User: The target is a CBM2 domain-containing protein from Micromonosporaceae: MSHRSFAVAAGFAASLLMPVAPAAAAADEVCNIGYVTNGDTRSFTAGIVITNIGPSTLYGWTLKFSLPAGQTFINGWEADFKVDGQDVTGTSLQYNKDVQRGGSVTVGFNAHGNATTPGPAEFRVNNYVCTTG

The starting binder is a nanobody: QWQLVESGGGLVQAGGSLRLSCTASGFTLSDYAVGWYRQTAGNEREWVAWIGRGGDAHYADSVKGRFTISRDNAKNTVYLQMNSLKPEDTAVYYCAALIKAPGTGEAAFYWGQGTPVTVSS

Folding the sequences together gives this model.
């Protein structure tokens, strides 16, 4: 009984609480990206689920990401893709541009390169950094 | 229960044609982009063709000009018309849809069970 009311545990617990680093502040809570690949060491297909996790409907969206070194974009669907080196921009199409709260759009692309390389480090939708996973 | 079922595979001589079908049950296939893949023993699945919800088609270089992907949303079906077949087209052919995985929210490939195609020389 006396050992459990001990300032020792409470004091250490409080002093071990690191300030919450706002790494979550890097994501604007507007979009979430699900990413998957299927392929081998030379080529793959990637699937991207864009989910609107923000407060209002998206009216048109632009997806941006950079492919890791060693990967090269070939073609994609469900967006109008433009490529500049490793930088990929996918613009919504007429039939998938409006995304309600909690709604999703799936896009995909084919690429040269190793499917097992970790995916793009960051995705943006309408310039907001998306959460992943 | 969701299913994708491939059909139309078989044995054909080189230069021949086959039409594969991928029919969905338990869900509406027109809500998804759909692809065809093929697999030979000991290898990973290789993409062959994709068709978007809007009907835009994309092909692997090895099949361009010979294969055509199409969709018939009224029949909940996607087709792969394979012309000018070569022995190297021998594989098990799978259809796939890109979905949002339940629970995790991640993108996922939802696969059919496959239909074998053999092209004899």
């Amino acid at each position: 009984m006396s050992h459990r009311s001990f300032a020792v545990a409470a004091g250490f617990a409080a002093s071990l609480l690191m300030p919450v680093a706002p790494a979550a502040a890097a994501a604007d809570e507007v979009c979430n990206i699900g990413y998957v690949t299927n392929g081998d060491t030379r080529s793959f297909t990637a699937g991207i689920v864009i989910t609107n996790i923000g407060p209002s409907t998206l009216y048109g969206w632009t997806l941006k990401f950079s492919l890791p070194a060693g990967q090269t974009f070939i073609n994609g669907w469900e967006a109008d893709f433009k490529v500049d080196g490793q930088d990929v921009t996918g613009t919504s199409l007429q039939y998938n541009k409006d995304v309600q709260r909690g709604g999703s759009v799936t896009v995909g692309f084919n690429a040269h390169g190793n499917a097992t390389t970790p995916g793009p480090a960051e995705f943006r939708v309408n310039n907001y950094v998306c959460t992943t996973g | 229960q969701w299913q994708l079922v491939e059909s139309g595979g078989g044995l054909v001589q080189a230069g021949g044609s086959l039409r594969l079908s991928c029919t969905a049950s338990g869900f509406t296939l027109s809500d998804y982009a759909v692809g065809w893949y093929r697999q030979t023993a000991g290898n990973e699945r290789e993409w062959v063709a994709w068709i978007g919800r809007g009907g835009d088609a994309h092909y692997a270089d090895s099949v361009k000009g010979r294969f055509t992907i199409s969709r018939d949303n009224a029949k909940n079906t996607v087709y792969l018309q394979m012309n000018s077949l070569k022995p190297e087209d021998t594989a098990v052919y799978y259809c796939a849809a890109l979905i949002k995985a339940p629970g995790t929210g991640e993108a996922a490939f939802y696969w059919g069970q496959g239909t074998p195609v053999t092209v004899s020389s």

Where does it sit?

Expert: It lies across the target's β-strands. Its CDR3 loop covers the area around target Val36, Gly47 and Val49, while CDR1 and CDR2 meet target Trp77 and Glu78. Framework residues reach target Asn38, Asp40, Thr45 and Asn110. Numbering is sequential along each chain, with no antibody scheme. All structures and outcomes here are computed predictions, not assay measurements.

User: As a first step, is K100Y an upgrade?

Expert: No, it is predicted to be a large downgrade. In CDR3, binder Lys100 rests on target Val49 and hydrogen-bonds to Thr51 and Ser104. Tyrosine keeps only the Val49 contact, which suggests that a slender, flexible side chain fits here better than a rigid ring.

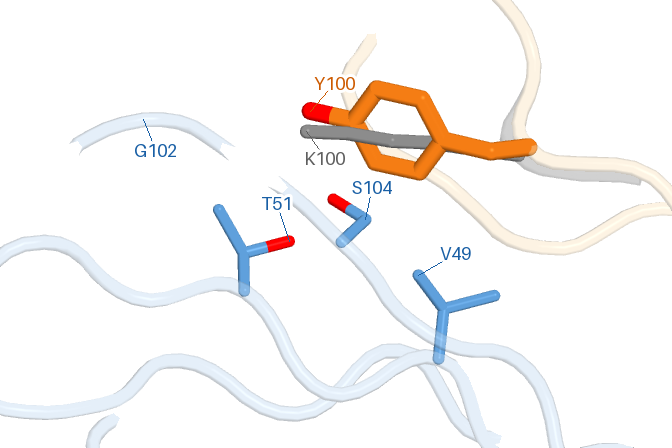
K100Y beside target Val49, Thr51 and Ser104, with the old side chain gray, the new one orange and target residues blue. Each close-up shows one of several predicted models, with close polar atoms joined by dashes; a bond that most other predictions lack is treated as absent in the text.

User: After A33L, does binding go down?

Expert: Yes, predicted binding drops sharply. Binder Ala33, in CDR1, sits against target Trp77 and Glu78. Leucine keeps Glu78 and reaches target Thr106 and Val107, but leaves Trp77. It is probably too large for the space a methyl group fills.

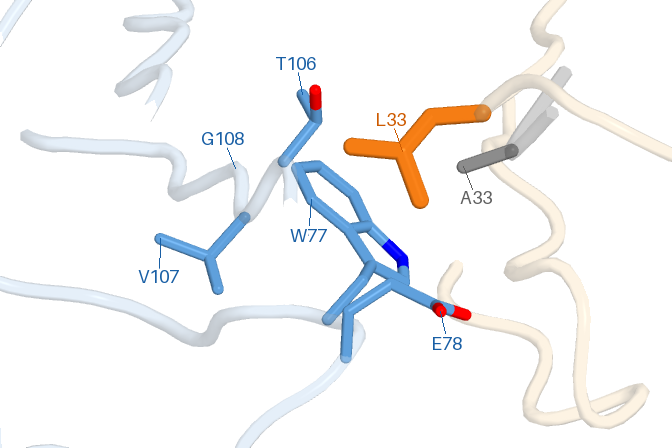
A33L near target Trp77, Glu78, Thr106 and Val107.

User: What is the expected outcome of G54Y with A107Q?

Expert: Probably much weaker binding. In CDR2, binder Tyr54 touches target Tyr95 but loses glycine's backbone hydrogen bond to it. In CDR3, Ala107 nestles among target Tyr35, Val36, Gly47, Ile48 and Val49, whereas the longer, polar glutamine meets only Gly34 and Val49. Either substitution could be responsible.

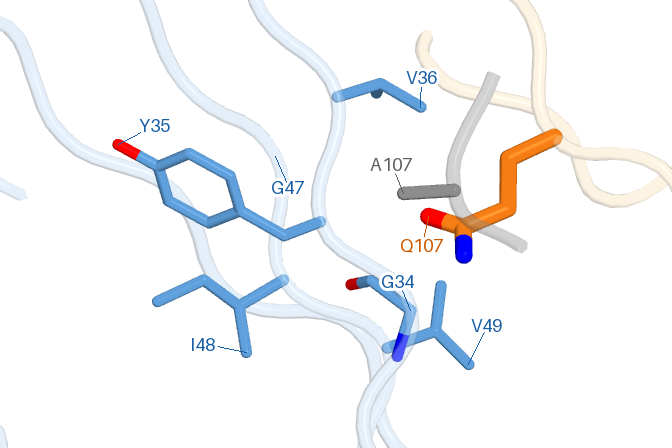
A107Q among target Gly34, Tyr35, Val36, Gly47, Ile48 and Val49.

User: Does F109I undermine what the parent sequence, the best design so far, does well?

Expert: Yes, it badly undermines predicted binding. Binder Phe109, in CDR3, spans target Val36, Thr37, Asn38 and Thr45. Isoleucine covers just Val36 and Thr45, and some CDR2 contacts also disappear. A flat ring seems to cover these strands better than a branched chain.

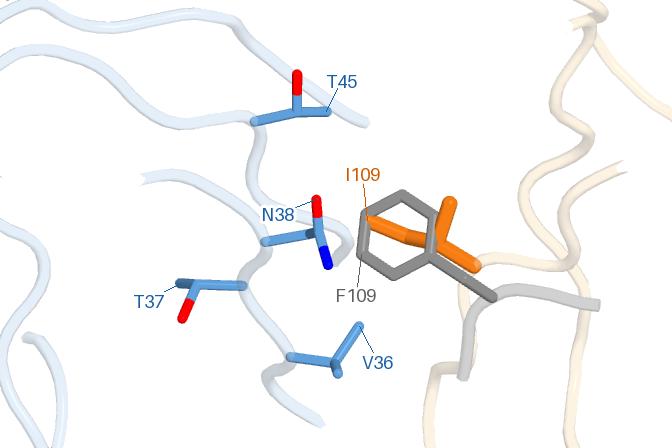
F109I with target Val36, Thr37, Asn38 and Thr45.

User: Could A33Y give the binder a tighter hold?

Expert: No, the modelled hold is far looser. The variant cannot be placed reliably, so its contacts are unknown. As with leucine, crowding beside target Trp77 and Glu78 is a plausible cause.

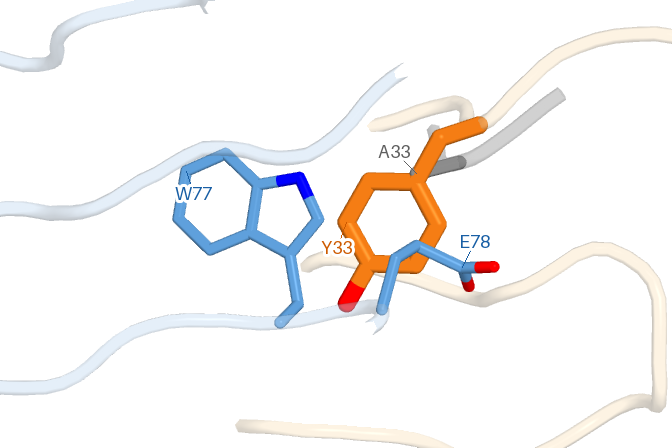
A33Y beside target Trp77 and Glu78.

User: Is A33F an upgrade?

Expert: No, it is a large predicted downgrade. Phenylalanine trades target Trp77 for Thr106 and Val107, and binder Arg53 and Gly54 lose target Tyr95. Leucine, tyrosine and phenylalanine all fare poorly, pointing to size as the shared problem.

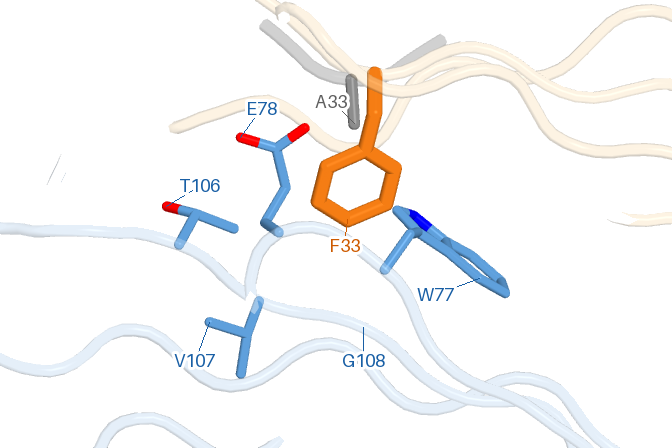
A33F near target Trp77, Glu78, Thr106 and Val107.

User: Does binding fall after G52R and R53K together?

Expert: Yes, it is predicted to fall steeply. Binder Gly52 only grazes target Glu78, while arginine presses against Glu78 and Leu93 and forms a salt bridge with Asp80. Binder Lys53 keeps the backbone hydrogen bond to Glu78 but loses the packing there, and Gly54 loses its bond to target Tyr95. The new salt bridge apparently cannot offset a disturbed CDR2, though neither substitution is isolated.

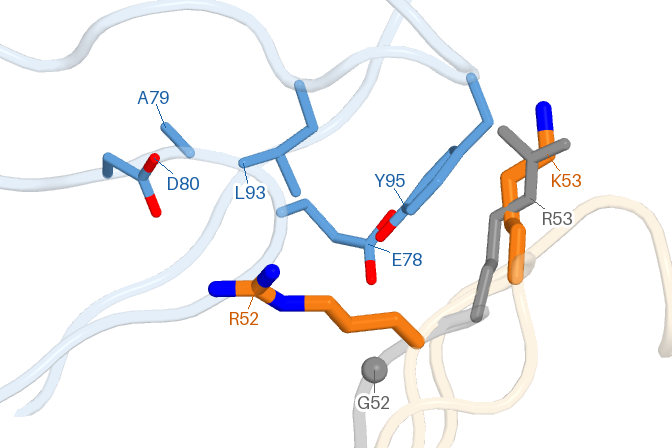
G52R and R53K with target Glu78, Asp80, Leu93 and Tyr95.

User: What should be expected from D56K with E106L?

Expert: Probably unchanged binding. In CDR2, binder Asp56 lies near the similarly negative target Glu78; lysine removes that pairing but finds no lasting partner. Binder position 106, in CDR3, skims target Gly133 either way. Binder Gly54 loses its backbone hydrogen bond, perhaps cancelling any relief. The starting design remains the parent sequence.

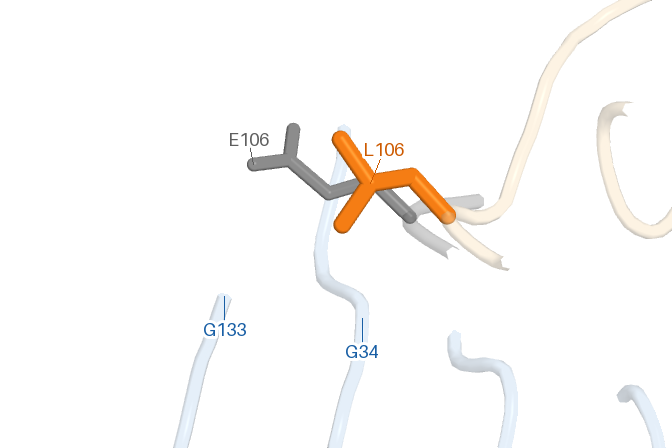
E106L near target Gly34 and Gly133.

User: Does A101I undermine the parent sequence?

Expert: No, it builds on it, with better predicted binding, and is carried forward. Neither alanine nor isoleucine at this CDR3 position touches the target steadily. Elsewhere, binder Trp47 gains target Ile74, and binder Lys100 loses its hydrogen bond to target Ser104. The contacts do not clearly explain the gain.

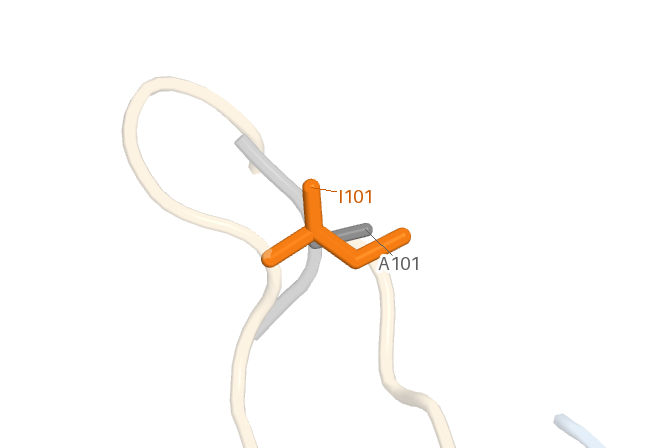
A101I, with no target residue close enough to draw.

User: Could W50R with F109I tighten the hold?

Expert: No, a much looser hold is predicted, with no dependable placement. Binder Trp50, in CDR2, normally lies against target Thr45 and Trp77. This step removes both its ring and that of binder Phe109. Since F109I is damaging alone, arginine's share is unclear.

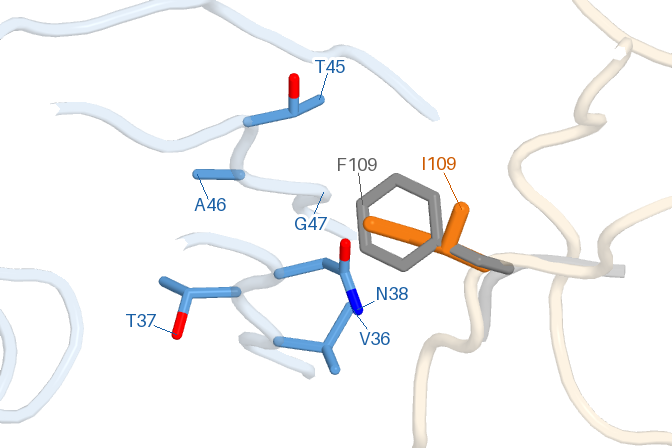
F109I near target Val36, Thr37, Asn38 and Thr45.

User: Is W50Y an upgrade?

Expert: No, it is a predicted downgrade. Tyrosine still meets target Thr45 and Trp77, but binder His58 loses Trp77, binder Trp47 loses target Ile74, and binder Ala107 loses target Gly47. The larger tryptophan ring may support the surrounding packing better.

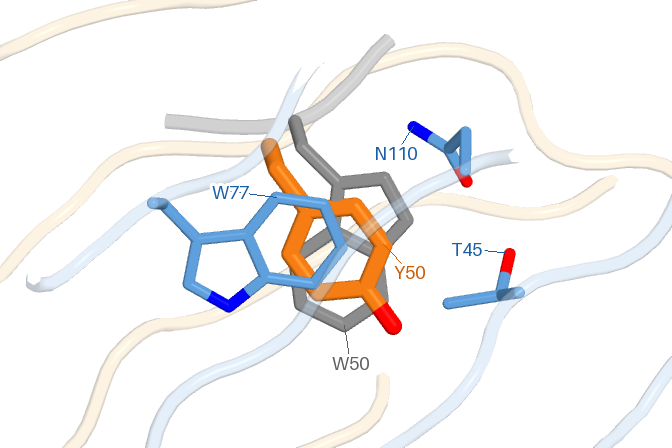
W50Y with target Thr45, Trp77 and Asn110.

User: After W50Q and F109E, does binding go down?

Expert: Yes, computed binding goes far down, and no trustworthy arrangement emerges. Polar side chains replace both rings flanking target Thr45, probably sacrificing broad nonpolar packing. Their separate effects are unknown.

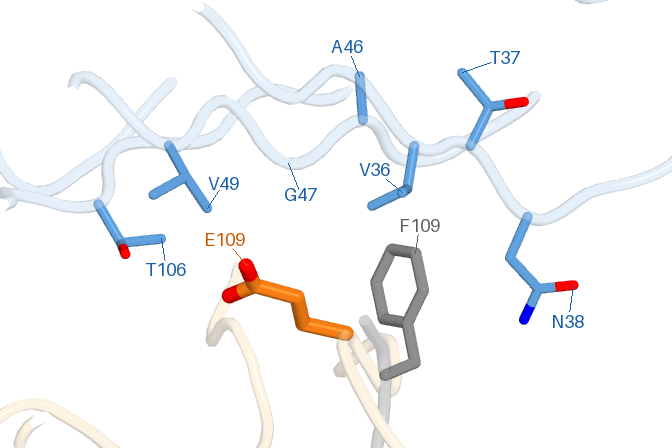
F109E near target Val36, Thr37, Asn38 and Gly47.

User: What is the expected outcome of H58Y with A107P?

Expert: Probably improved binding, and both join the parent sequence. In CDR2, binder Tyr58 keeps histidine's contacts with target Asn75 and Trp77 and its hydrogen bond to the Gly76 backbone, and now also lies against Gly76. Binder Pro107 keeps target Val36, Gly47 and Val49 and adds Gly34 and Tyr35. Compact proline may fill this shallow patch while stiffening CDR3, but the credit cannot be divided.

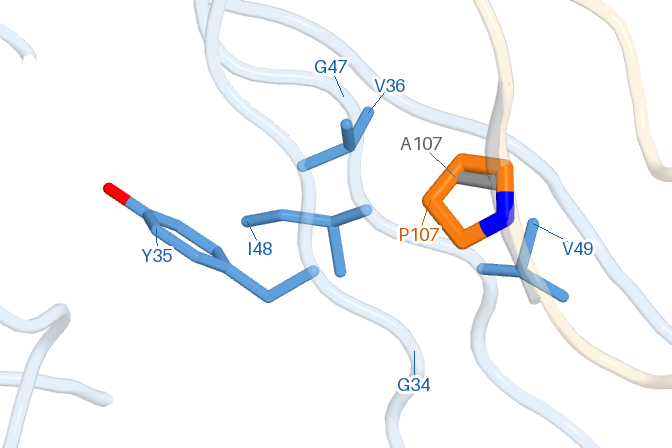
A107P among target Gly34, Tyr35, Val36, Gly47 and Val49.

User: Do R53S and A108Y undermine what the parent sequence does well?

Expert: No, the variant keeps pace in the predictions, though it is not carried forward. Binder Ser53 retains the backbone hydrogen bond to target Glu78 and exchanges arginine's packing against Glu78 and Tyr95 for another hydrogen bond to Glu78, possibly an even trade. In CDR3, position 108 only brushes target Val36 with either side chain.

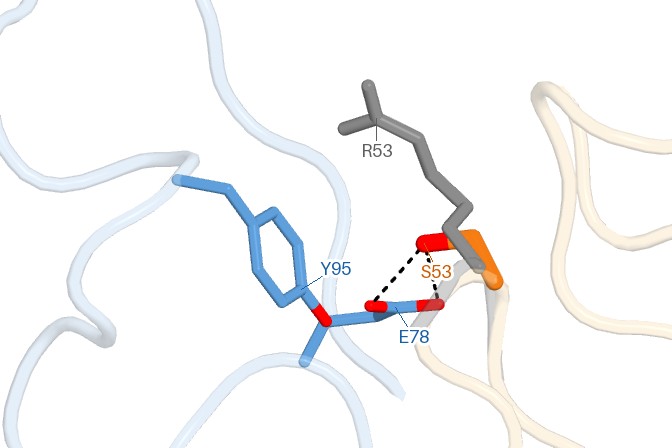
R53S beside target Glu78 and Tyr95.

User: Could G54A with G105N give a tighter hold?

Expert: Yes, a tighter hold is predicted, and both substitutions are kept. In CDR3, binder Gly105 hardly reaches the target, whereas asparagine rests against target Thr51 and hydrogen-bonds to it. Binder position 54 still only skims target Tyr95. Elsewhere, binder Leu98 gains target Trp77, while binder Trp47 loses target Ile74. The new polar contact is a plausible contributor, but it is not tested alone.

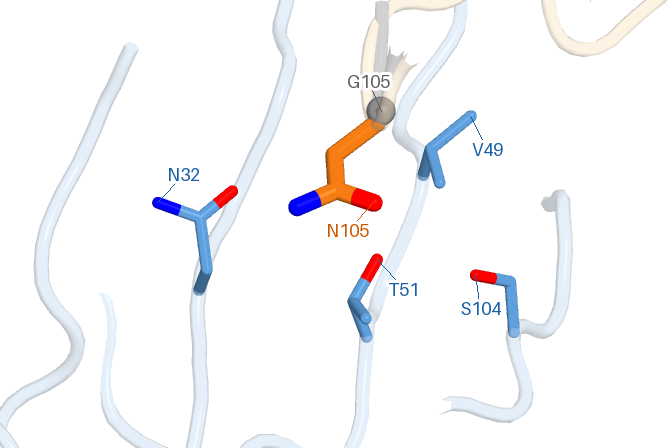
G105N with target Asn32, Val49, Thr51 and Ser104.

User: Is G52E with F109I an upgrade?

Expert: No, it is a large computed downgrade. Unlike glycine, binder Glu52 presses on target Trp77 and Glu78 and hydrogen-bonds to the Glu78 backbone, but it also brings negative charges together. Binder Ile109 gives up target Val36 and Thr37, binder Tyr58 loses its hydrogen bond, and binder Trp111 leaves target Asn38. F109I alone could account for the drop.

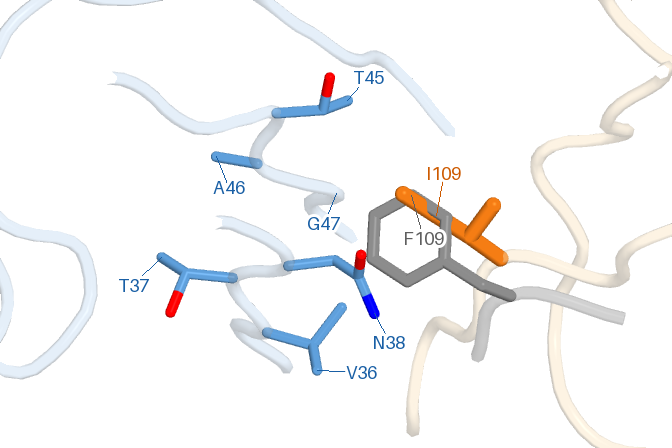
F109I beside target Val36, Thr37, Asn38 and Thr45.

User: With R53Y and F109D, does binding decline?

Expert: Yes, predicted binding declines greatly, and the binder's position is too uncertain to assign contacts. Short, charged aspartate seems a poor replacement for the ring spanning target Val36 to Asn38. The effect of tyrosine near target Glu78 and Tyr95 cannot be separated.

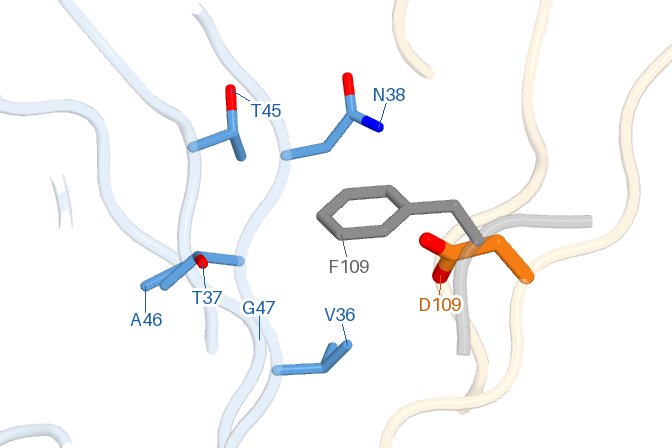
F109D, laid onto the earlier design's pose, with target Val36, Thr37, Asn38 and Thr45.

User: What is expected of G52Y?

Expert: Probably greatly diminished binding. Binder Gly52 lightly touches target Trp77 and Glu78, while tyrosine leans on Trp77 alone. Arginine and glutamate here also appear in much poorer variants, so this position may have little room for a side chain.

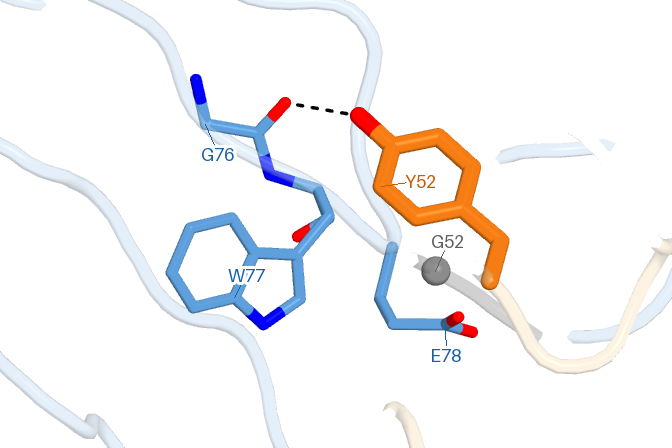
G52Y near target Gly76, Trp77 and Glu78.

User: Which design comes out best overall?

Expert: The one carrying G54A, H58Y, A101I, G105N and A107P: QWQLVESGGGLVQAGGSLRLSCTASGFTLSDYAVGWYRQTAGNEREWVAWIGRAGDAYYADSVKGRFTISRDNAKNTVYLQMNSLKPEDTAVYYCAALIKIPGTNEPAFYWGQGTPVTVSS

Its predicted binding is far better than the starting design's, and its interface is modelled with confidence.

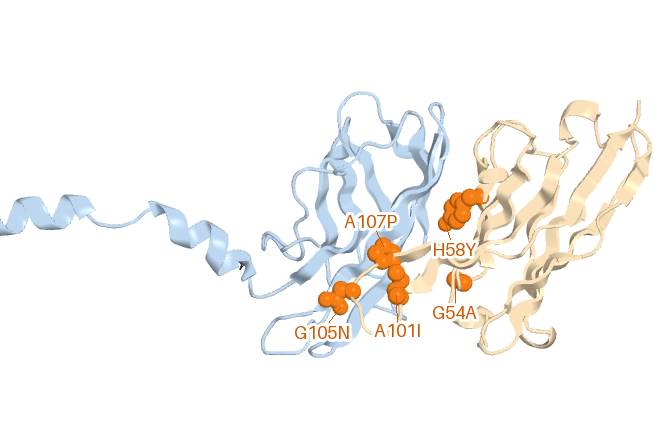
The final complex, with the target pale blue, the binder pale orange and side chains that differ from the start as orange spheres.

User: What does this target want from a binder?

Expert: The predictions favor aromatic rings across its strands: binder Phe109 over target Val36 to Asn38, binder Trp50 against target Thr45 and Trp77, and binder Tyr58 along target Asn75 to Trp77. In CDR3, they favor compact Pro107 near target Gly47, flexible Lys100 on target Val49, and polar Asn105 at target Thr51. Binder Ala54, Tyr58, Asn105 and Pro107 are supported only as members of pairs, and Ile101 helps without steady contact. Binder positions 53, 56, 106 and 108 appear to tolerate some change.

The predictions argue against bulky side chains at binder positions 33 and 52, beside target Trp77 and Glu78, against tyrosine at binder position 100, and against giving up binder Trp50 or Phe109, even for tyrosine or isoleucine respectively.